Scientist: The target is an M35 family metallo-endopeptidase from Burkholderiaceae: MQLRDEGADLVKERLNRLAEWAPEERRRVWTWFGVSDHEIRHTLITGLTATLGVMRSLGPGNFLRADPVLDRSLGCLPTNKNVGTVAHVCGPDTETHTISIHEEFCTIRDRSRAATSKLSTIIHECTHFKDTFGASDPKYGITRFLPEWGQCNPEMAIKNADSISAYVIWLD

The starting minibinder is: MKVKYDQKMVDDFLEEIRREYPGLSDKQFELVVRNSERFLVQMAEEGIDLINLTLEEFKAWLRQ

All structures and outcomes here are computed predictions, untested by experiment.

Do the binder mutations Glu20Gln and Phe39Tyr undermine what the starting sequence already does well?

Colleague: No, they are predicted to build on it greatly. In helix 2, Tyr39 still rests against target Arg72 and adds a hydrogen bond to its backbone. In helix 1, Gln20 gives up a salt bridge to target Arg65. The new bond may outweigh that loss, though the mutations come together. This variant becomes the parent sequence, on which further mutations are made.

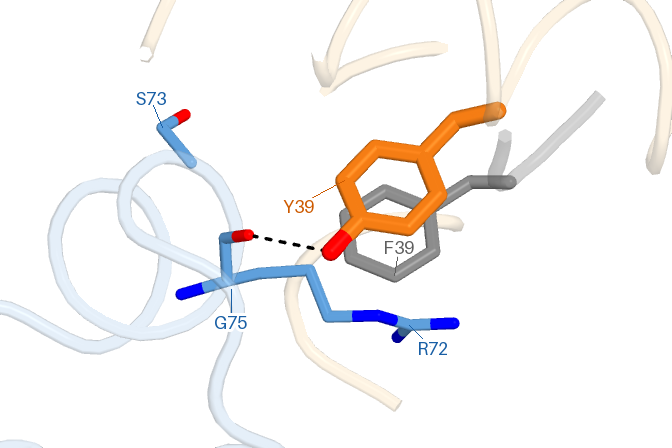
Phe39Tyr is shown with the old side chain gray, the new one orange, and target Arg72, Ser73 and Gly75 blue. Here and below, any dashes link polar atoms that lie close in one sampled model; the text goes by what most predictions agree on, which may be fewer bonds.

Scientist: Is the Leu14Tyr and Tyr21Phe variant expected to keep, gain or lose binding?

Colleague: Likely to lose a great deal. The parent's loop residue Tyr21 lies against target Leu64, Arg65 and Leu70 and hydrogen bonds to the Arg65 backbone, while binder Leu14 makes no stable contact. Phenylalanine lacks the hydroxyl, but the variant cannot be placed reliably, so the cause is unclear.

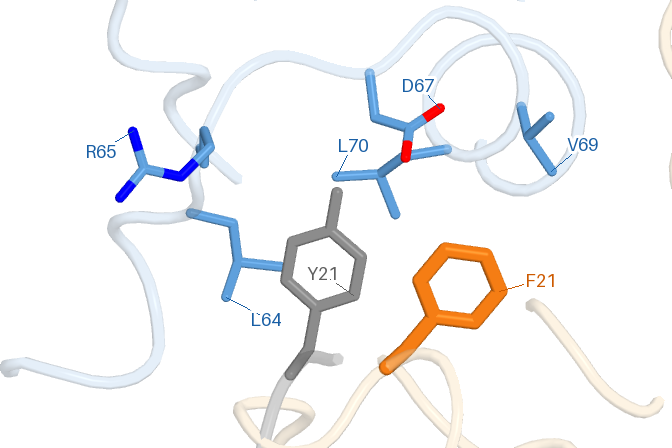
Tyr21Phe is shown with target Leu64, Arg65, Asp67 and Leu70.

Scientist: If you tried Arg34Tyr with Arg63Glu, what would you anticipate for binding?

Colleague: A steep predicted decline. Binder Arg34 forms a salt bridge with target Glu95, and binder Arg63, in helix 3, touches target Val69. No dependable binding arrangement emerges, but losing positive charge near Glu95 plausibly contributes.

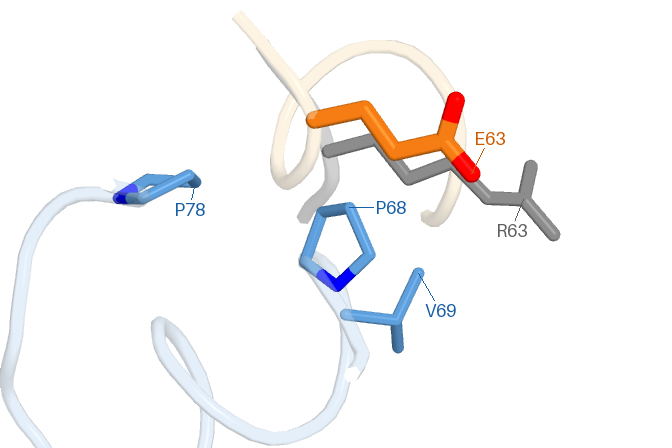
Arg63Glu is shown with target Pro68, Val69 and Pro78.

Scientist: Assume Ile17Val and Leu62Arg are introduced. Is binding predicted to drop?

Colleague: Yes, it is predicted to drop sharply. The shorter Val17 loses a glancing contact with target Val69. Arg62 keeps leucine's packing and backbone hydrogen bond with target Arg72, and adds a bond to target Ser73. These contacts don't explain so large a loss.

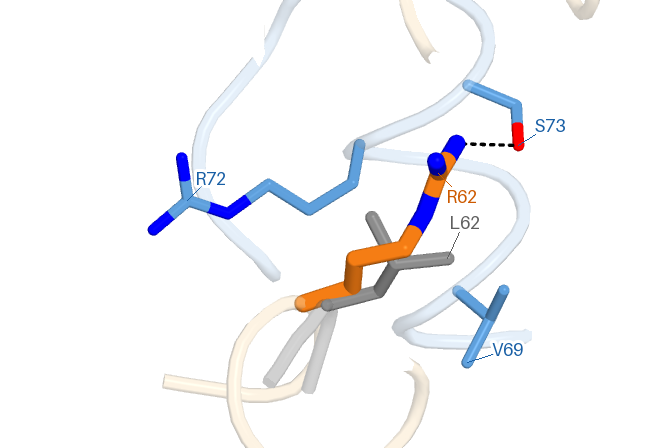
Leu62Arg is shown with target Val69, Arg72 and Ser73.

Scientist: Would one expect the Tyr21Ala and Tyr39Trp variant to bind less well than the parent sequence?

Colleague: Yes, much weaker binding is predicted. Trp39 preserves the packing and hydrogen bond with target Arg72, but Ala21 only grazes target Leu64, where tyrosine also covers Arg65 and Leu70. The missing ring at position 21 is the likelier cause.

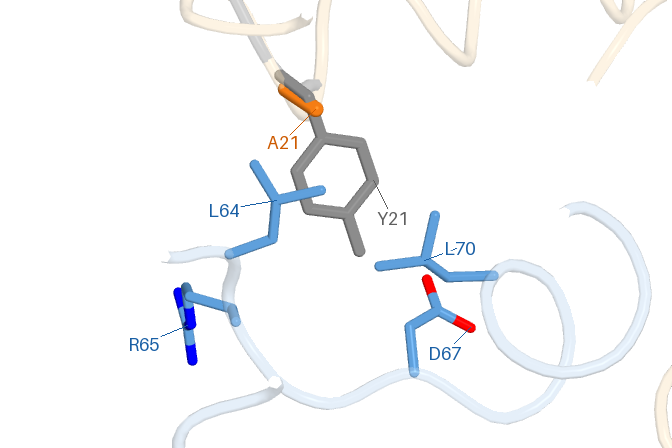
Tyr21Ala is shown with target Leu64, Arg65, Asp67 and Leu70.

Scientist: Should I expect Tyr21Ala with Lys27Glu to leave binding intact, or change it?

Colleague: Expect a change, much for the worse. The variant has no trustworthy placement. It again lacks the ring at position 21, and glutamate replaces a lysine that brushes target Glu95 and Thr96, so charge repulsion may add to the cost.

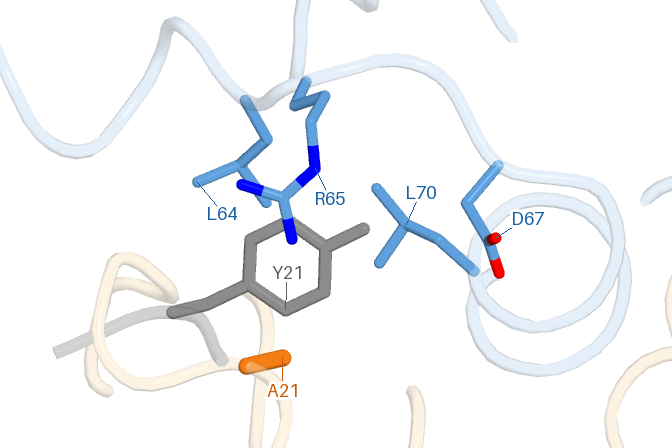
Tyr21Ala is shown with the variant laid onto the parent's pose, beside target Leu64, Arg65, Asp67 and Leu70.

Scientist: Do Gln20Glu and Gln28Glu undermine what the parent sequence does well?

Colleague: Yes, severely, according to the prediction, which finds no convincing fit. Glu20 restores the starting residue. Binder Gln28 hydrogen bonds to target Thr98 and the Gly61 backbone. Its amide can donate hydrogen bonds whereas charged glutamate cannot, which may matter here.

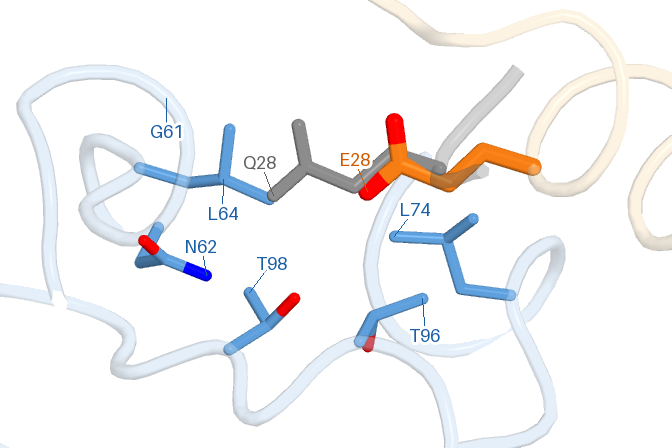
Gln28Glu is shown with target Gly61, Thr96 and Thr98.

Scientist: Is the Lys27Gln and Arg63Phe variant expected to keep, gain or lose binding?

Colleague: Likely to lose much of it. In the parent, Lys27 skims target Glu95 and Thr96, and Arg63 leans on target Val69. Both mutations remove positive charge, but with the variant's position uncertain, the contacts cannot say which hurts.

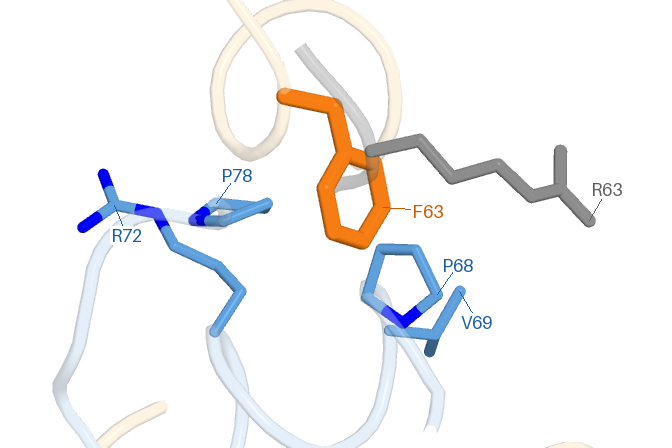
Arg63Phe is shown with target Pro68, Val69, Arg72 and Pro78.

Scientist: What would you anticipate from Asp26Pro with Ser36Phe?

Colleague: A large decline in predicted binding. Neither helix 2 position holds a steady target contact, before or after. Binder Tyr21 trades its packing on target Leu64 and its bond to Arg65 for a bond to Asp67. Proline or the bulky phenylalanine might disturb how the helix sits.

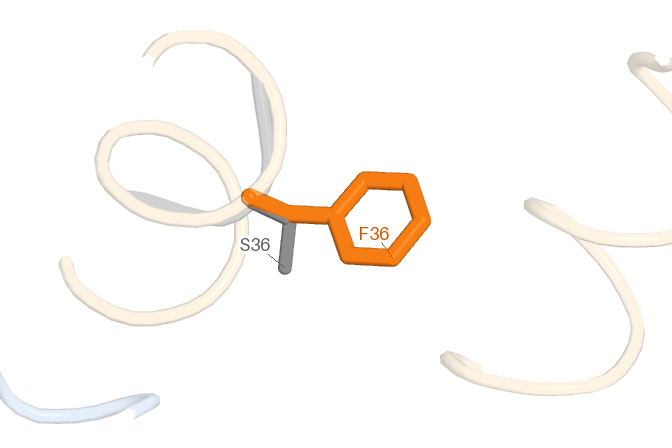
Ser36Phe is shown, with no target residue near enough to draw.

Scientist: Assume Val32Leu and Arg34Asn are introduced. Is binding predicted to drop?

Colleague: Yes, a large drop is predicted, with no reliable docking. In the parent, Val32 sits against target Ser73 and Arg34 pairs with target Glu95. Leucine might crowd the first site, and neutral asparagine cannot form the salt bridge.

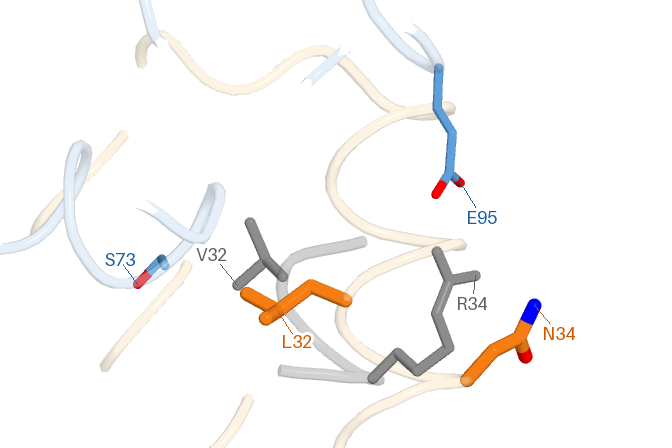
Val32Leu and Arg34Asn are shown with the variant laid onto the parent's pose, beside target Ser73 and Glu95.

Scientist: Is weaker binding expected from Leu31Met with Arg63Glu?

Colleague: Yes, far weaker binding is predicted. In helix 2, Met31 keeps leucine's contacts with target Leu74 and Thr96 and also reaches Asp93 and Glu95. Glu63 touches target Pro68 as well as Val69. The broader contacts don't explain the loss, though the charge reversal may contribute.

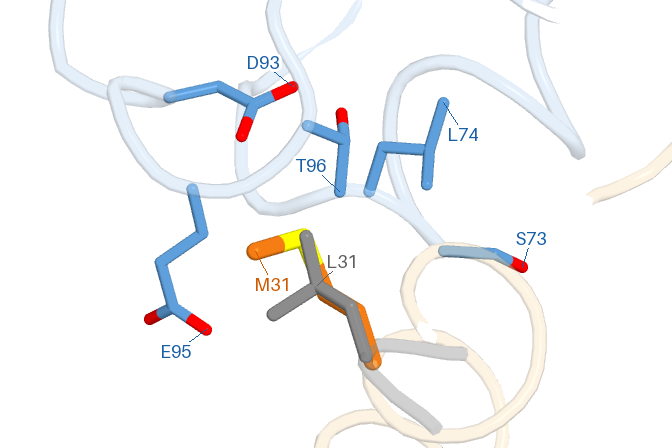
Leu31Met is shown with target Leu74, Asp93, Glu95 and Thr96.

Scientist: Should I expect Leu14Tyr with Ser36Thr to leave binding intact, or change it?

Colleague: Expect a change for the better. Neither position 14 in helix 1 nor position 36 in helix 2 steadily touches the target in either design, so the contacts offer no explanation. An effect on the binder's own fold is possible. Both mutations join the parent sequence.

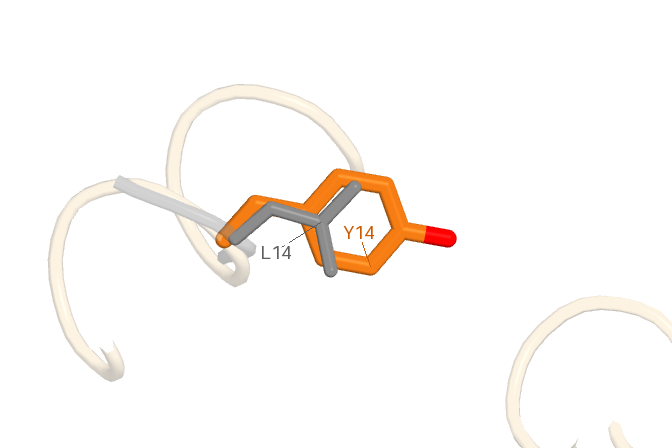
Leu14Tyr is shown, with no target residue near enough to draw.

Scientist: Do Tyr14Phe and Tyr39Leu undermine this parent sequence?

Colleague: Yes, they are predicted to undermine it badly. Position 14 stays out of steady contact. Leu39 still meets target Arg72, but its side chain cannot hydrogen bond to that backbone, which suggests packing alone is a poor substitute.

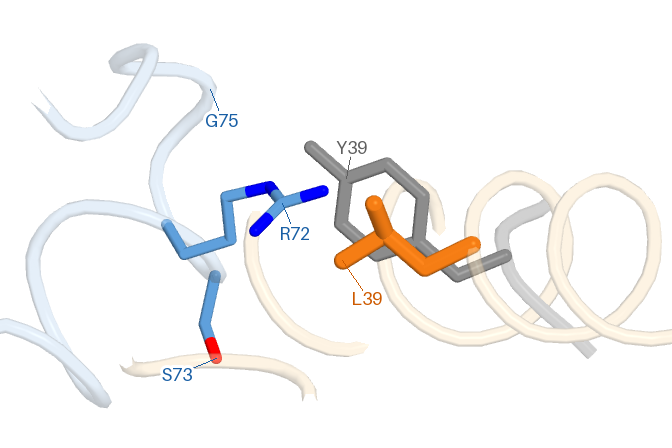
Tyr39Leu is shown with target Arg72, Ser73 and Gly75.

Scientist: Is the Tyr39Phe and Gln64Glu variant expected to keep, gain or lose binding?

Colleague: Likely to lose it substantially. Phe39 forfeits the hydrogen bond to the backbone of target Arg72, and the binder's terminal residue 64 loses its own backbone bond to that arginine. Binder Tyr21 also lets go of target Leu64. A looser hold around Arg72 is a reasonable explanation.

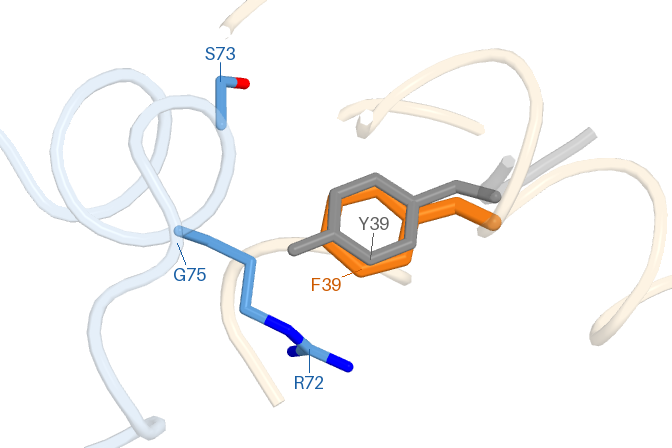
Tyr39Phe is shown with target Arg72, Ser73 and Gly75.

Scientist: If you tried Tyr21Phe with Tyr39Phe, what would you anticipate?

Colleague: A decline in predicted binding. Each ring loses its hydroxyl and its hydrogen bond to the target backbone. Phe21 still covers target Leu64, Arg65 and Leu70 and adds Asp67, while binder Gln20 picks up a bond to Arg65, perhaps compensating. Phe39 retains only its packing against target Arg72.

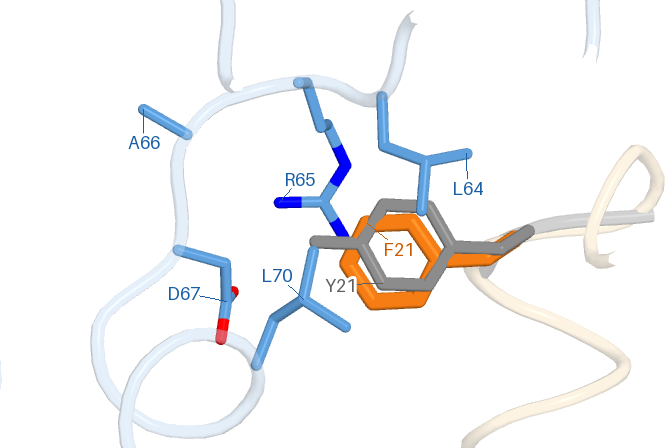
Tyr21Phe is shown with target Leu64, Arg65, Ala66, Asp67 and Leu70.

Scientist: Assume Tyr21Phe and Tyr39Asn are introduced. Is binding predicted to drop?

Colleague: No, it's predicted to rise. Phe21 makes the same contacts as in the previous variant. Asn39 gives up packing on target Arg72 but keeps the hydrogen bond to its backbone, and binder Asn35 gains one to the backbone of target Leu74. Only position 39 separates this variant from the previous one, so asparagine is favored over phenylalanine there, probably because the bond matters more than the ring. Both mutations enter the parent sequence.

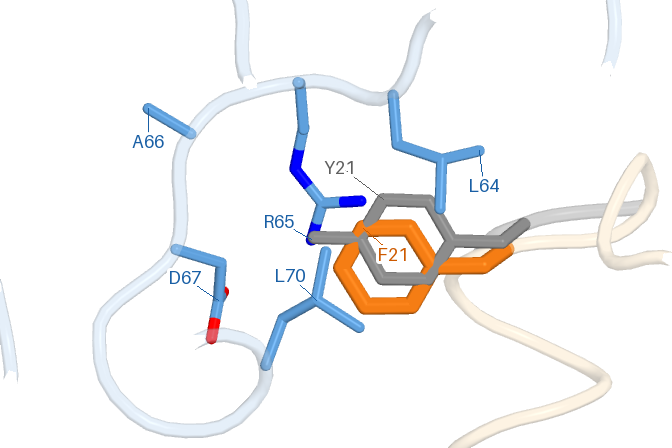
Tyr21Phe is shown beside target Leu64, Arg65, Ala66, Asp67 and Leu70.

Scientist: Would one expect the Lys27His and Leu31Lys variant to bind less well than that parent sequence?

Colleague: Yes, much weaker binding is predicted. His27 adds a hydrogen bond to the backbone of target Glu95. Lys31 forms salt bridges with target Asp93 and Glu95 and bonds to the Leu74 backbone, while binder Asn35 loses its bond there. Partly burying a charge in place of leucine may cost more than the new pairings return.

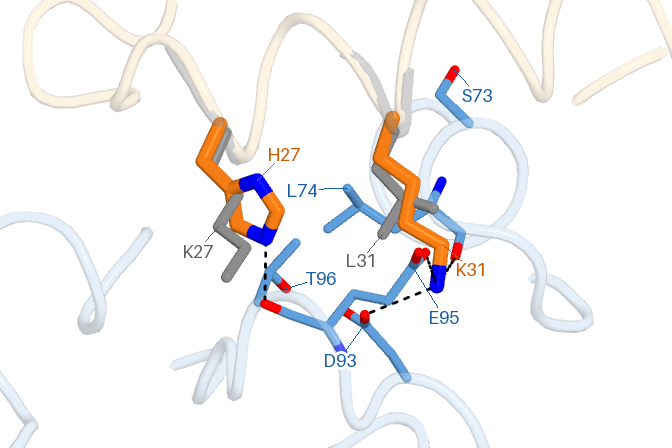
Leu31Lys and Lys27His are shown with target Leu74, Asp93, Glu95 and Thr96.

Scientist: Should I expect Phe21Ala with Leu31Arg to leave binding intact, or change it?

Colleague: Expect a change for the worse. Ala21 loses the ring's contacts, and binder Gln20 no longer bonds to target Arg65. Like lysine, Arg31 pairs with target Asp93 and Glu95 and bonds to the Leu74 backbone, with binder Asn35 again losing its bond. Either mutation could be responsible.

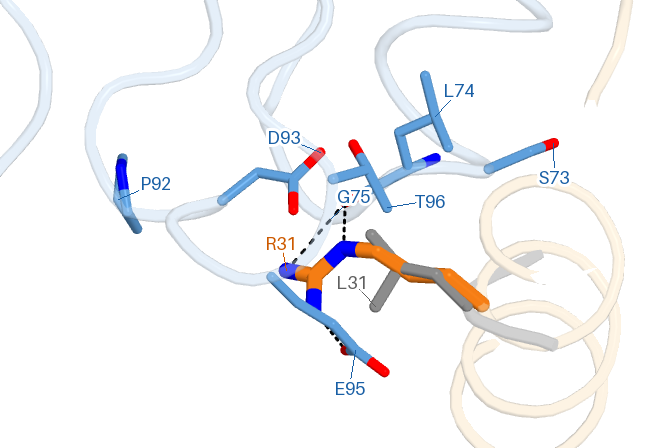
Leu31Arg is shown with target Leu74, Asp93, Glu95 and Thr96.

Scientist: Which design comes out best overall?

Colleague: The one carrying Leu14Tyr, Glu20Gln, Tyr21Phe, Ser36Thr and Phe39Asn relative to the start: MKVKYDQKMVDDFYEEIRRQFPGLSDKQFELVVRNTERNLVQMAEEGIDLINLTLEEFKAWLRQ

It is predicted to bind far better than the starting design, and its interface is modelled with confidence. It includes Leu14Tyr and Tyr21Phe, which fare poorly as a pair in an earlier parent, so their effect appears to depend on the surrounding sequence.

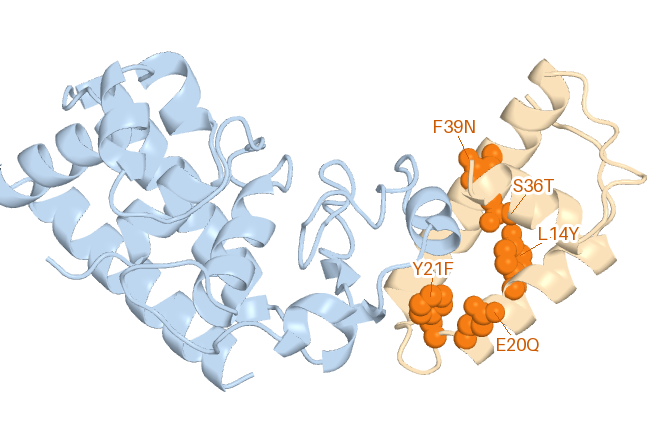
The final complex is shown with the target pale blue, the binder pale orange, and side chains that differ from the start as orange spheres.

Scientist: What does this target want from a binder?

Colleague: The predictions favor an aromatic ring at binder position 21, over target Leu64, Arg65 and Leu70, and a hydrogen bond donor such as asparagine at position 39, facing the backbone of target Arg72. Along helix 2, they favor keeping Gln28 for target Gly61 and Thr98, nonpolar Leu31 for target Leu74, positive Arg34 for target Glu95, and Asn35 for the backbone of target Ser73 and Leu74. Binder Phe13 and the stretch from Trp61 to Gln64 complete the interface around target Val69 and Arg72.

The predictions disfavor variants with alanine at binder position 21, a purely nonpolar side chain at 39, a positive charge at 31, or glutamate at 27, 28, 63 or 64. Because the mutations come in pairs, most of these preferences are inferences. Extra contacts, even salt bridges, do not by themselves improve predicted binding.